# Designing a nanobody against a BrnT family toxin

The target is a bacterial BrnT family toxin.

Target sequence: MIFDWDDLKAESNKSKHGVSFSEAATSFSDPNAIEFLDGKNSDKEDRWILVGLSSKLQLLLIVFVEREEKVIRIVSARKAVKDEINQYFSRIKK

Starting nanobody, numbered sequentially along the chain: DVQLVESGGGLVQPGGSLRLSCAASGDTISRYRMGWYRQAPGKQRELVATIGPFGNTNYADSVKGRFTISRDNAKNTVYLQMNSLRPEDTAVYYCNAELVLSIFETAEYWGQGTLVTVSS

Backbone model:
Amino acid sequence: MIFDWDDLKAESNKSKHGVSFSEAATSFSDPNAIEFLDGKNSDKEDRWILVGLSSKLQLLLIVFVEREEKVIRIVSARKAVKDEINQYFSRIKK
Amino acid sequence: DVQLVESGGGLVQPGGSLRLSCAASGDTISRYRMGWYRQAPGKQRELVATIGPFGNTNYADSVKGRFTISRDNAKNTVYLQMNSLRPEDTAVYYCNAELVLSIFETAEYWGQGTLVTVSS
């Protein structure tokens, strides 16, 4: 899995949300990560959401697209909010 | 809705190998987290392995290094390669498909199971 992003968007995201895309990339290794299509996608490309623990043990919500085989472009990342945290931990025990 | 049919179970000696298949129909599995669970007599069903839409895998500690989950989205099929089988791997093996529609909503589907018996 190879990660890519726009450097200006990464800088903006860190300023707004306090999360680097380098940290967000580590959440893709979380075996308990939740992945789903973003229902807000229009007629453009399919956007996905991943909710997963980073290497810093921070639960993140990450918006991404798959470009080529195994190339992941990170679009945005933020810390998960309370309801998202609760859903993440409730699903581990399926 | 997706329907799941497992195959490849049978009787094998300790140290042997089996490959389980799970053929899916009714929907493509590309968006699904696919998984294998097993249930031994008198025990609760337990997770064996999962594979996400982007290929991230998770294994139970008891099977790590011996079992490999894989998916072939073009064939709409998931596999479990089981090597170095032990008598404690004896169970009915179930295929599972989980579609996450949002952080709050999932759909889950199960196969009927395939029996694996590891015995001399």

All structures and binding effects here are computed, not measured, and rest on how a prediction model judges the interface.

## CDR1 and CDR2 near target W48

The complex with the R31I and F54Y variant is predicted to bind far less tightly than the starting design. Originally, R31 in CDR1 lies against target L37 and W48, while F54 in CDR2 touches target W48, F64, E66 and I72. The variant has no reliable pose, so we cannot tell whether the shorter side chain at 31 or the added hydroxyl at 54 is responsible.

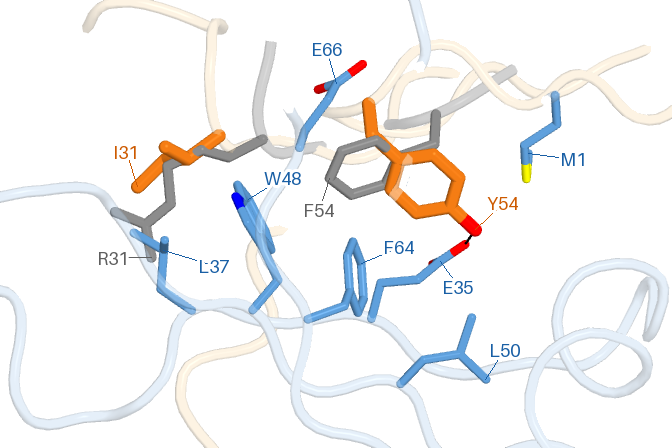
R31I and F54Y near target L37, W48, F64 and E66, with old side chains in gray, new ones in orange and target residues in blue. Each close-up shows one of several predicted models, with close polar atoms joined by dashes; the text counts only contacts that most of the models share.

## CDR3 and the end of CDR2

With V100Q and F104R in CDR3, the modelled complex seems about as tightly bound as the running best. Q100 keeps valine's contacts with target I34 and F36, reaches E35 and hydrogen bonds to R91. R104 still lies against target Q87 and forms a salt bridge with D83, which phenylalanine only touched. The new polar bonds may just repay the cost of shedding water, and neither replacement is kept.

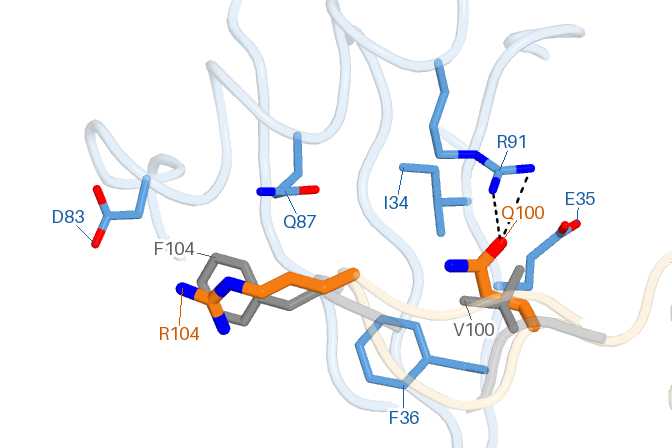
V100Q and F104R beside target I34, F36, D83, Q87 and R91.

For N58V in CDR2, the predicted change in binding is a decrease. Both side chains rest on target P31. Elsewhere, binder R33 loses its hydrogen bond to the backbone of target A33, while the backbone of binder I103 gains one to target Q87. That exchange does not clearly explain the drop, and N58 stays.

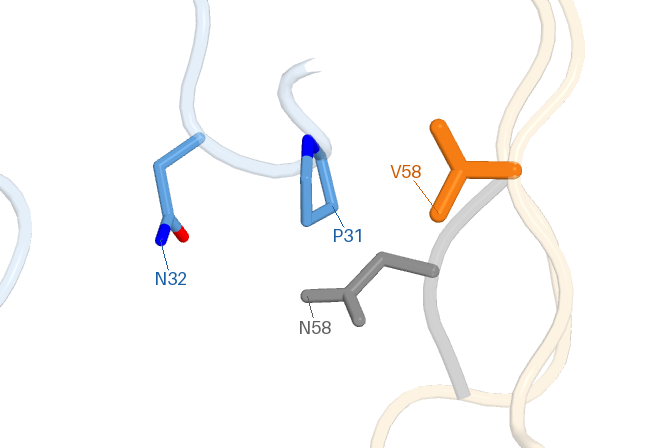
N58V next to target P31 and N32.

## The strand face around target E35 and W48

The R31Y and P53K variant is predicted to bind much less tightly than the running best. Binder R31 and P53 both lean on target W48, and with both replaced the model cannot place the nanobody with confidence. Removing proline could loosen CDR2, or tyrosine could fit poorly, but the pair does not separate these possibilities.

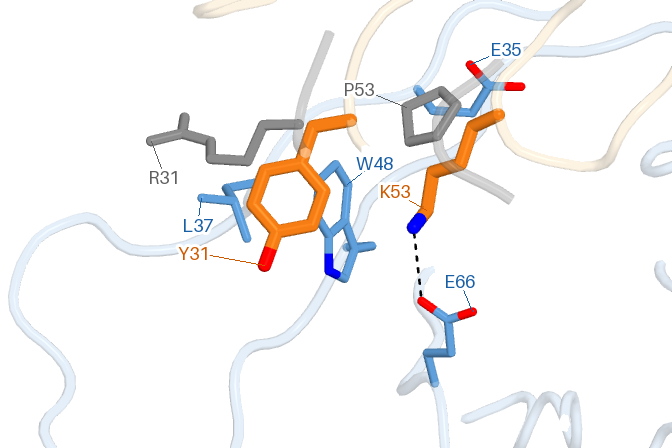
R31Y and P53K near target E35, L37, W48 and E66.

With G52S and F54H in CDR2, the predicted complex seems more tightly bound, and this becomes the running best. Glycine hardly reached target E35, whereas S52 hydrogen bonds to it. H54 keeps the ring contacts with target W48, F64, E66 and I72 and adds hydrogen bonds to E35 and E66. Binder N56 also gains a bond to the backbone of target F28, although binder R33 loses its bond to target A33.

This patch mixes hydrophobic side chains with carboxylates, so a compact polar ring beside a small hydroxyl plausibly suits it. The credit belongs to the pair.

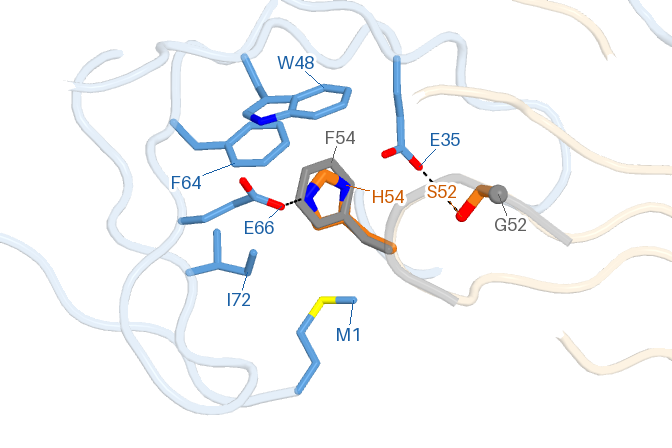
G52S and F54H among target E35, W48, F64, E66 and I72.

The computed effect of R31F with T57E is a large decrease in binding. F31 touches target L37 and W48 just as arginine did. T57 in CDR2 only grazed target P31, and E57 finds no lasting partner. The contacts leave a loss this large unexplained.

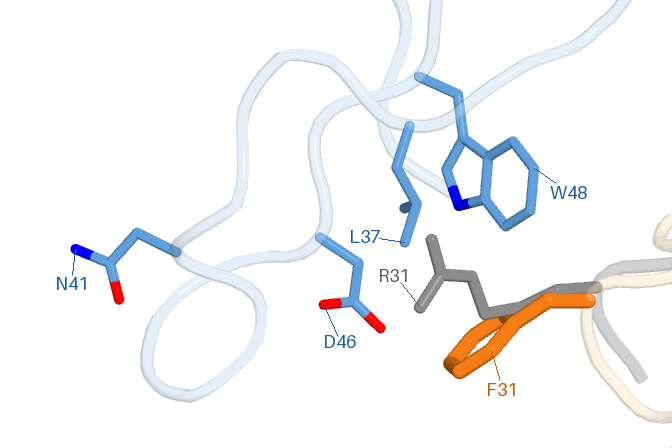
R31F beside target L37 and W48.

## Around target R91 and K93

The complex with the R33Y variant is expected to bind less tightly than the running best. R33 in CDR1 sits near the like charge of target K93. Tyrosine removes that repulsion, hydrogen bonds to the backbone of target A33 and E35, and lies against E35, while binder V100 loses touch with target I34. On paper this looks attractive, so the contacts are a poor guide here. R33 stays.

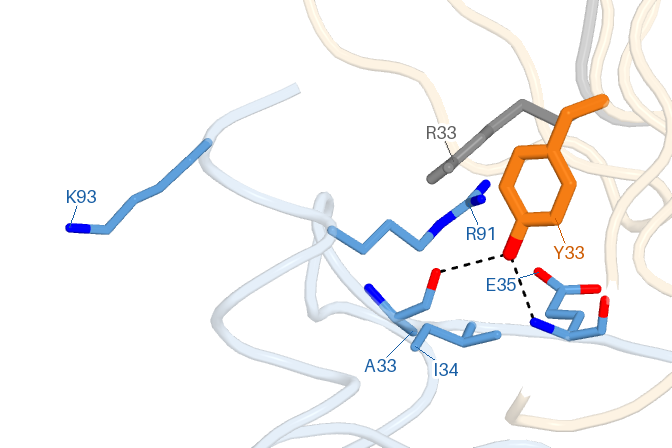
R33Y near target A33, I34, E35 and K93.

With T106S in CDR3, the modelled complex seems more tightly bound, giving a new running best. Threonine barely reached target R91, but serine hydrogen bonds to it. Dropping the methyl group may let the hydroxyl turn toward the arginine. The loop's packing also shifts: binder I103 regains a contact with target V51, and both it and binder V100 leave target I34.

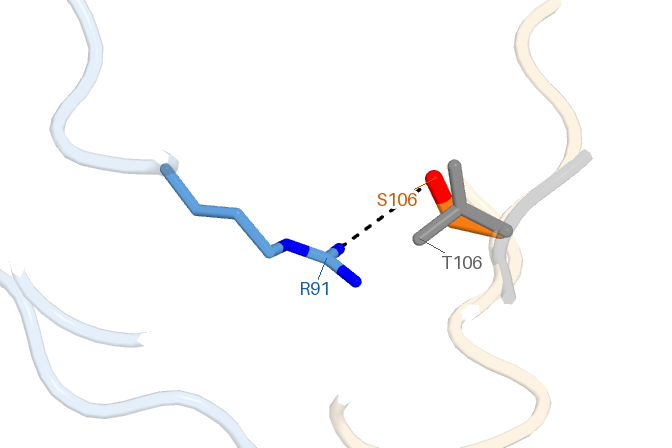
T106S next to target R91.

For R33L with E98K, predicted binding falls sharply. E98 in CDR3 formed salt bridges with target R91 and K93, whereas K98 scarcely touches R91. L33 sheds arginine's unfavorable charge but makes no steady contact. The bond from binder S106 to target R91 also goes, as does the packing of framework L47 against target K93 and K94. Reversing a charge in front of this basic patch is the likeliest cause, though it is not tested alone.

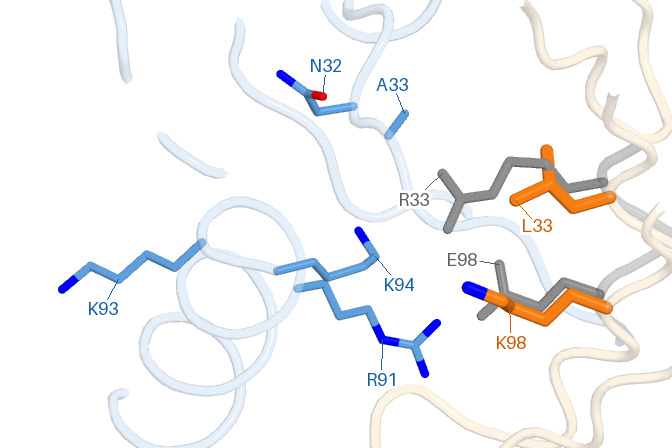
R33L and E98K facing target R91, K93 and K94.

The R33E and N56I variant is predicted to bind more tightly and takes over as the running best. Where arginine crowded the positive charges of target R91 and K93, E33 forms a salt bridge with K93, and binder E108 gives up its own bridge to that lysine. In CDR2, I56 trades asparagine's hydrogen bonds to the backbone of target F28 and D30 for nonpolar contact with F28 and P31. Binder N58 also gains a hydrogen bond to target N32. Both replacements make chemical sense, and either could supply the gain.

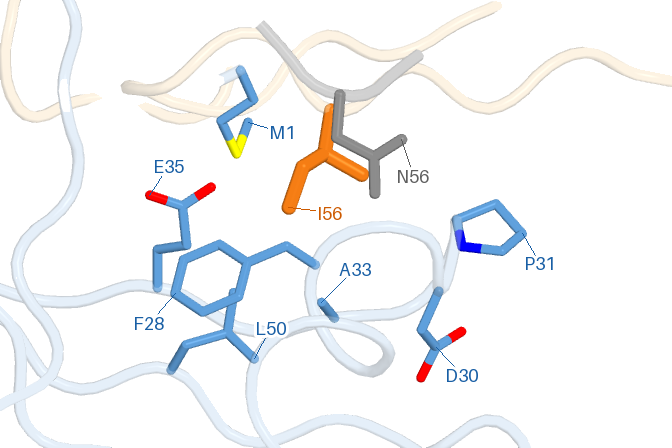
N56I near target F28, D30 and P31.

## Position 54 and the CDR3 tip

With E33R and H54F, both returns to starting residues, the computed complex seems more loosely bound. R33 gives up the salt bridge and again sits close to target R91 and K93. F54 covers the same surface as histidine and bonds to target E35 through its backbone, but its ring cannot hydrogen bond to E35 or E66. This supports keeping E33 and H54 without showing which matters more.

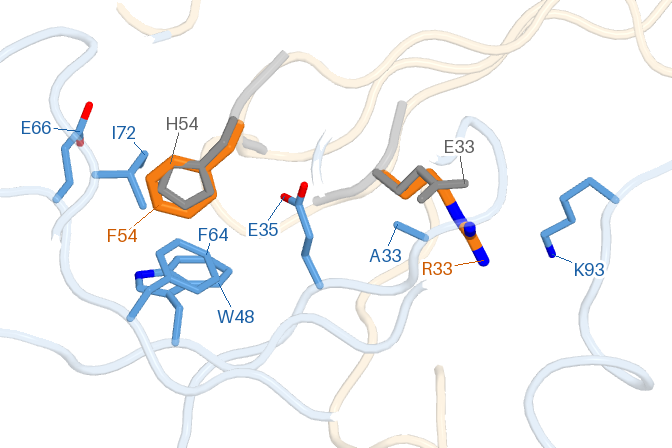
E33R and H54F with target K93, E35, W48 and E66.

The predicted change for H54S with S102Y is a steep drop in binding. Serine is too small to cover target W48, F64 and I72 as histidine did, and tyrosine adds bulk in CDR3 where S102 only brushed target F36. No dependable pose emerges, so both explanations remain guesses.

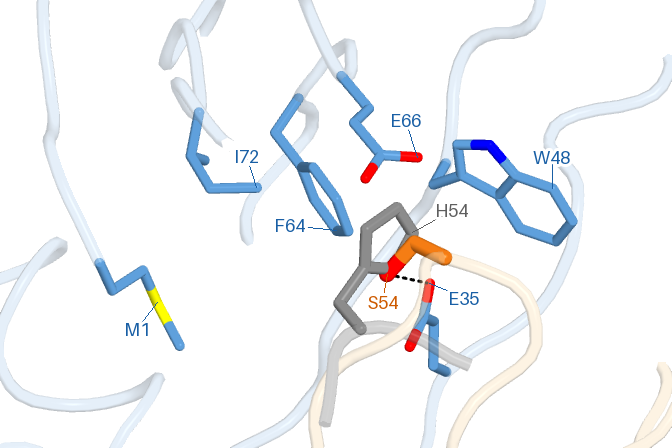
H54S near target E35, W48, F64, E66 and I72.

The complex with the S30D and F104Y variant is predicted to bind about as tightly as the running best. Position 30 in CDR1 hardly touches target W48 with either residue. Y104 keeps the ring against target D83 and Q87 and adds a hydrogen bond to D83, while the backbone of binder I103 loses its bond to Q87. As with F104R, a polar link to D83 comes with no net gain, and the pair is dropped.

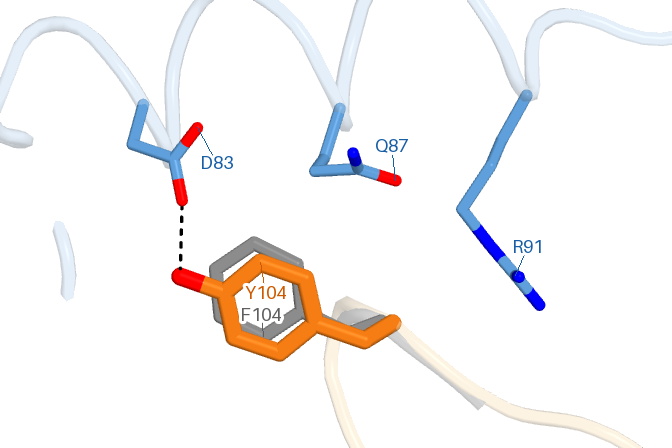
F104Y beside target D83 and Q87.

With S102G, the modelled complex seems about as tightly bound. Serine and glycine both make only glancing contact with target F36, which suggests that the hydroxyl contributes little. The running best keeps S102.

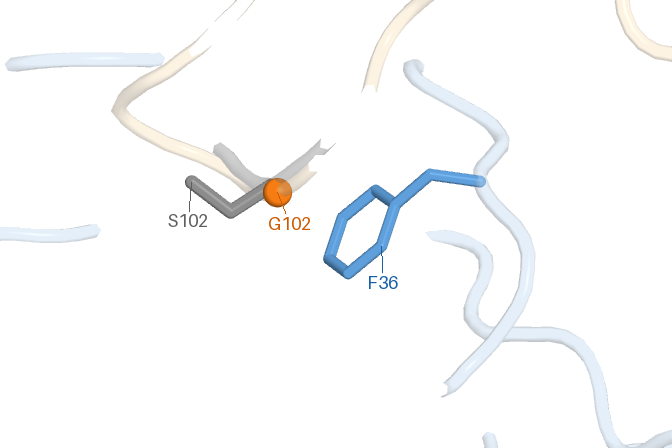
S102G near target F36.

For T57S with I103M, computed binding is essentially unchanged. Position 57 still only skims target P31. M103 keeps isoleucine's contacts with target F36, V51, E84 and Q87, along with the backbone bond to Q87, and extends to I34 and Y88. The site appears to accept either hydrophobic chain, with methionine's flexibility perhaps offsetting its reach. Neither replacement is carried forward.

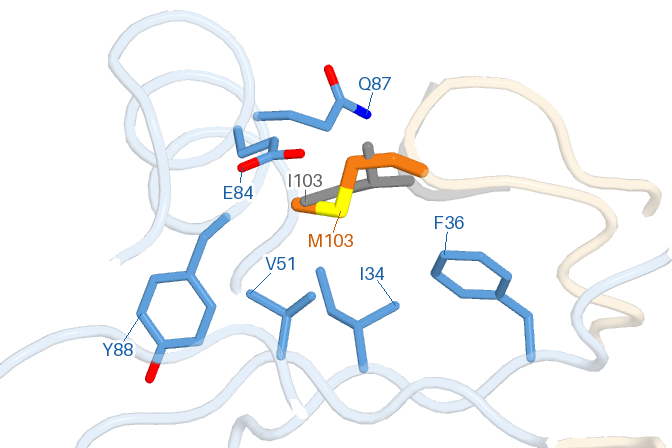
I103M among target I34, F36, V51, E84, Q87 and Y88.

## CDR2 from target F28 to E66

The H54Y and I56Y variant is predicted to bind far less tightly than the running best. H54 was bonded to target E35 and E66, and I56 rested on target F28 and P31. With tyrosine at both positions, the model finds no convincing pose. The larger rings may crowd this part of the interface.

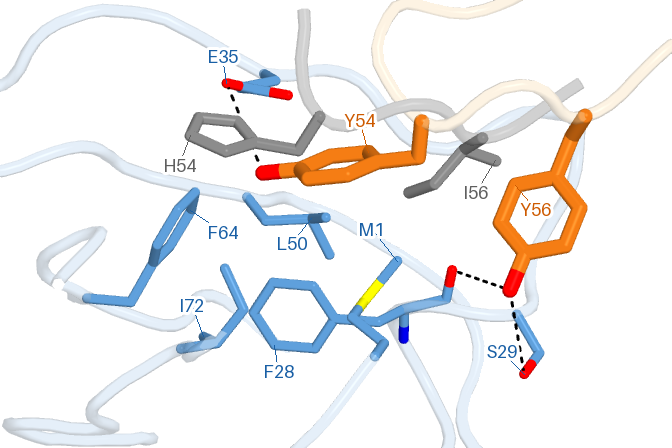
H54Y and I56Y near target F28, E35, F64 and I72.

With H54K and S106R, the predicted complex seems much more loosely bound. K54 forms a salt bridge with target E66 and still touches W48 and F64, but it loses I72 and bonds to E35 only through its backbone. R106 replaces serine's hydrogen bond to target R91 with a neighboring positive charge. Repulsion there and loss of the ring at 54 could both contribute.

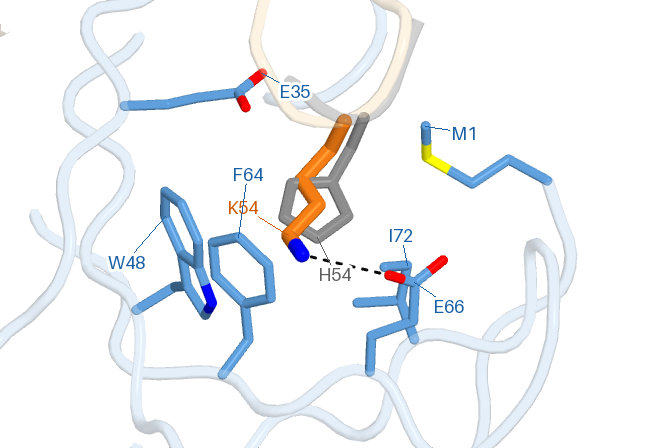
H54K among target E35, W48, F64, E66 and I72.

For I56Y alone, the predicted change in binding is a large decrease. Tyrosine keeps target F28 but leaves P31 for M1. Binder N58 loses its bond to target N32, and binder S52 no longer nestles against target E35, suggesting that the ring displaces CDR2. This replacement could account for much of the double tyrosine result, which therefore says little about H54Y.

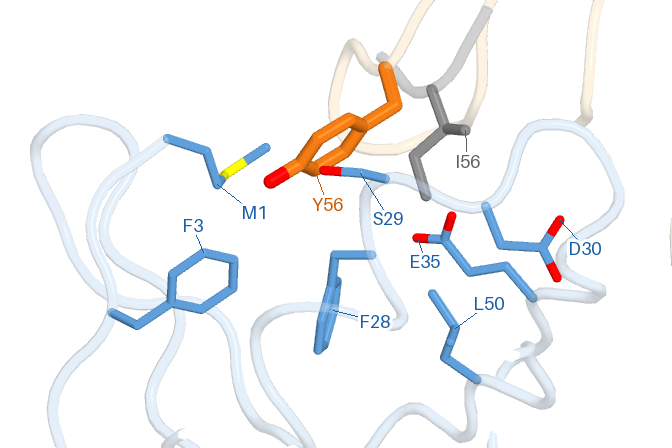
I56Y near target M1, F28 and E35.

## CDR3 at the target's C-terminal end

The complex with the E98Y and E105Q variant is expected to bind less tightly than the running best. Y98 lies against target R91 but gives up glutamate's salt bridges to R91 and K93. Binder E108 picks up R91, yet binder E33 loses target K93, and framework L47 loses its backbone bond to target K94. Position 105 has no stable contact either way, so the missing charge at 98 is the more plausible cause.

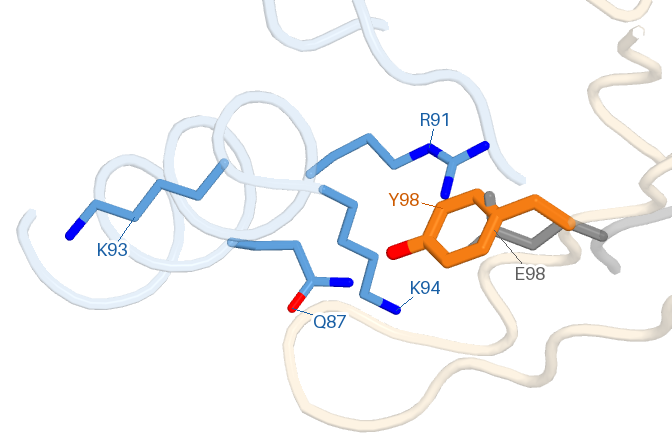
E98Y facing target R91, K93 and K94.

## The whole interface

The best design overall carries R33E, G52S, F54H, N56I and T106S. It has a confidently modelled interface and is predicted to bind far more tightly than the starting nanobody.

Final sequence: DVQLVESGGGLVQPGGSLRLSCAASGDTISRYEMGWYRQAPGKQRELVATISPHGITNYADSVKGRFTISRDNAKNTVYLQMNSLRPEDTAVYYCNAELVLSIFESAEYWGQGTLVTVSS

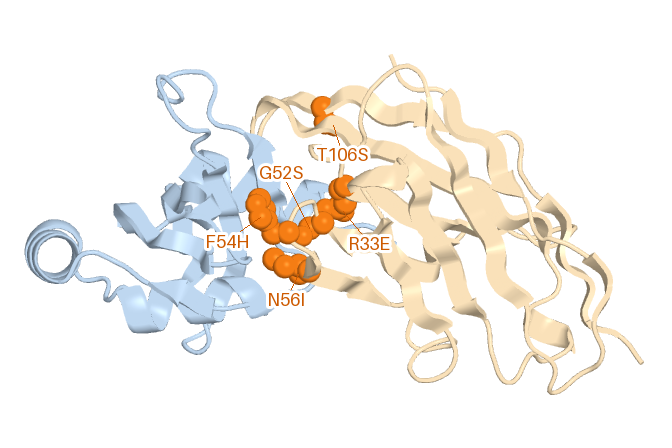
The final complex, with the target in pale blue, the binder in pale orange and side chains that differ from the start as orange spheres.

At the target's basic patch, R91 and K93, the predictions favor glutamates at binder positions 33 and 98 and a small hydroxyl at 106. Serine over threonine at 106 is the only gain traced to a single replacement. Framework L47 adds contact with target K93 and K94.

On the strand face, they favor S52 and H54 together, offering hydrogen bonds to target E35 and E66 while the ring covers W48, F64 and I72. Binder R31 and P53 are worth keeping against target W48, although they were only replaced alongside other residues. By target F28, P31 and N32, the preferred combination is a medium-sized aliphatic side chain at 56 and asparagine at 58.

The CDR3 tip is more forgiving. Isoleucine or methionine at 103 fits against target F36, V51 and the neighboring helix, while the replacements at 100 and 104 add polar bonds without a predicted benefit.

The predictions argue against tyrosine at 33 or 56, valine at 58, and positive charge facing target R91 and K93. Removing the acid at 98 or the ring at 54 also looks risky, though that evidence comes from paired replacements.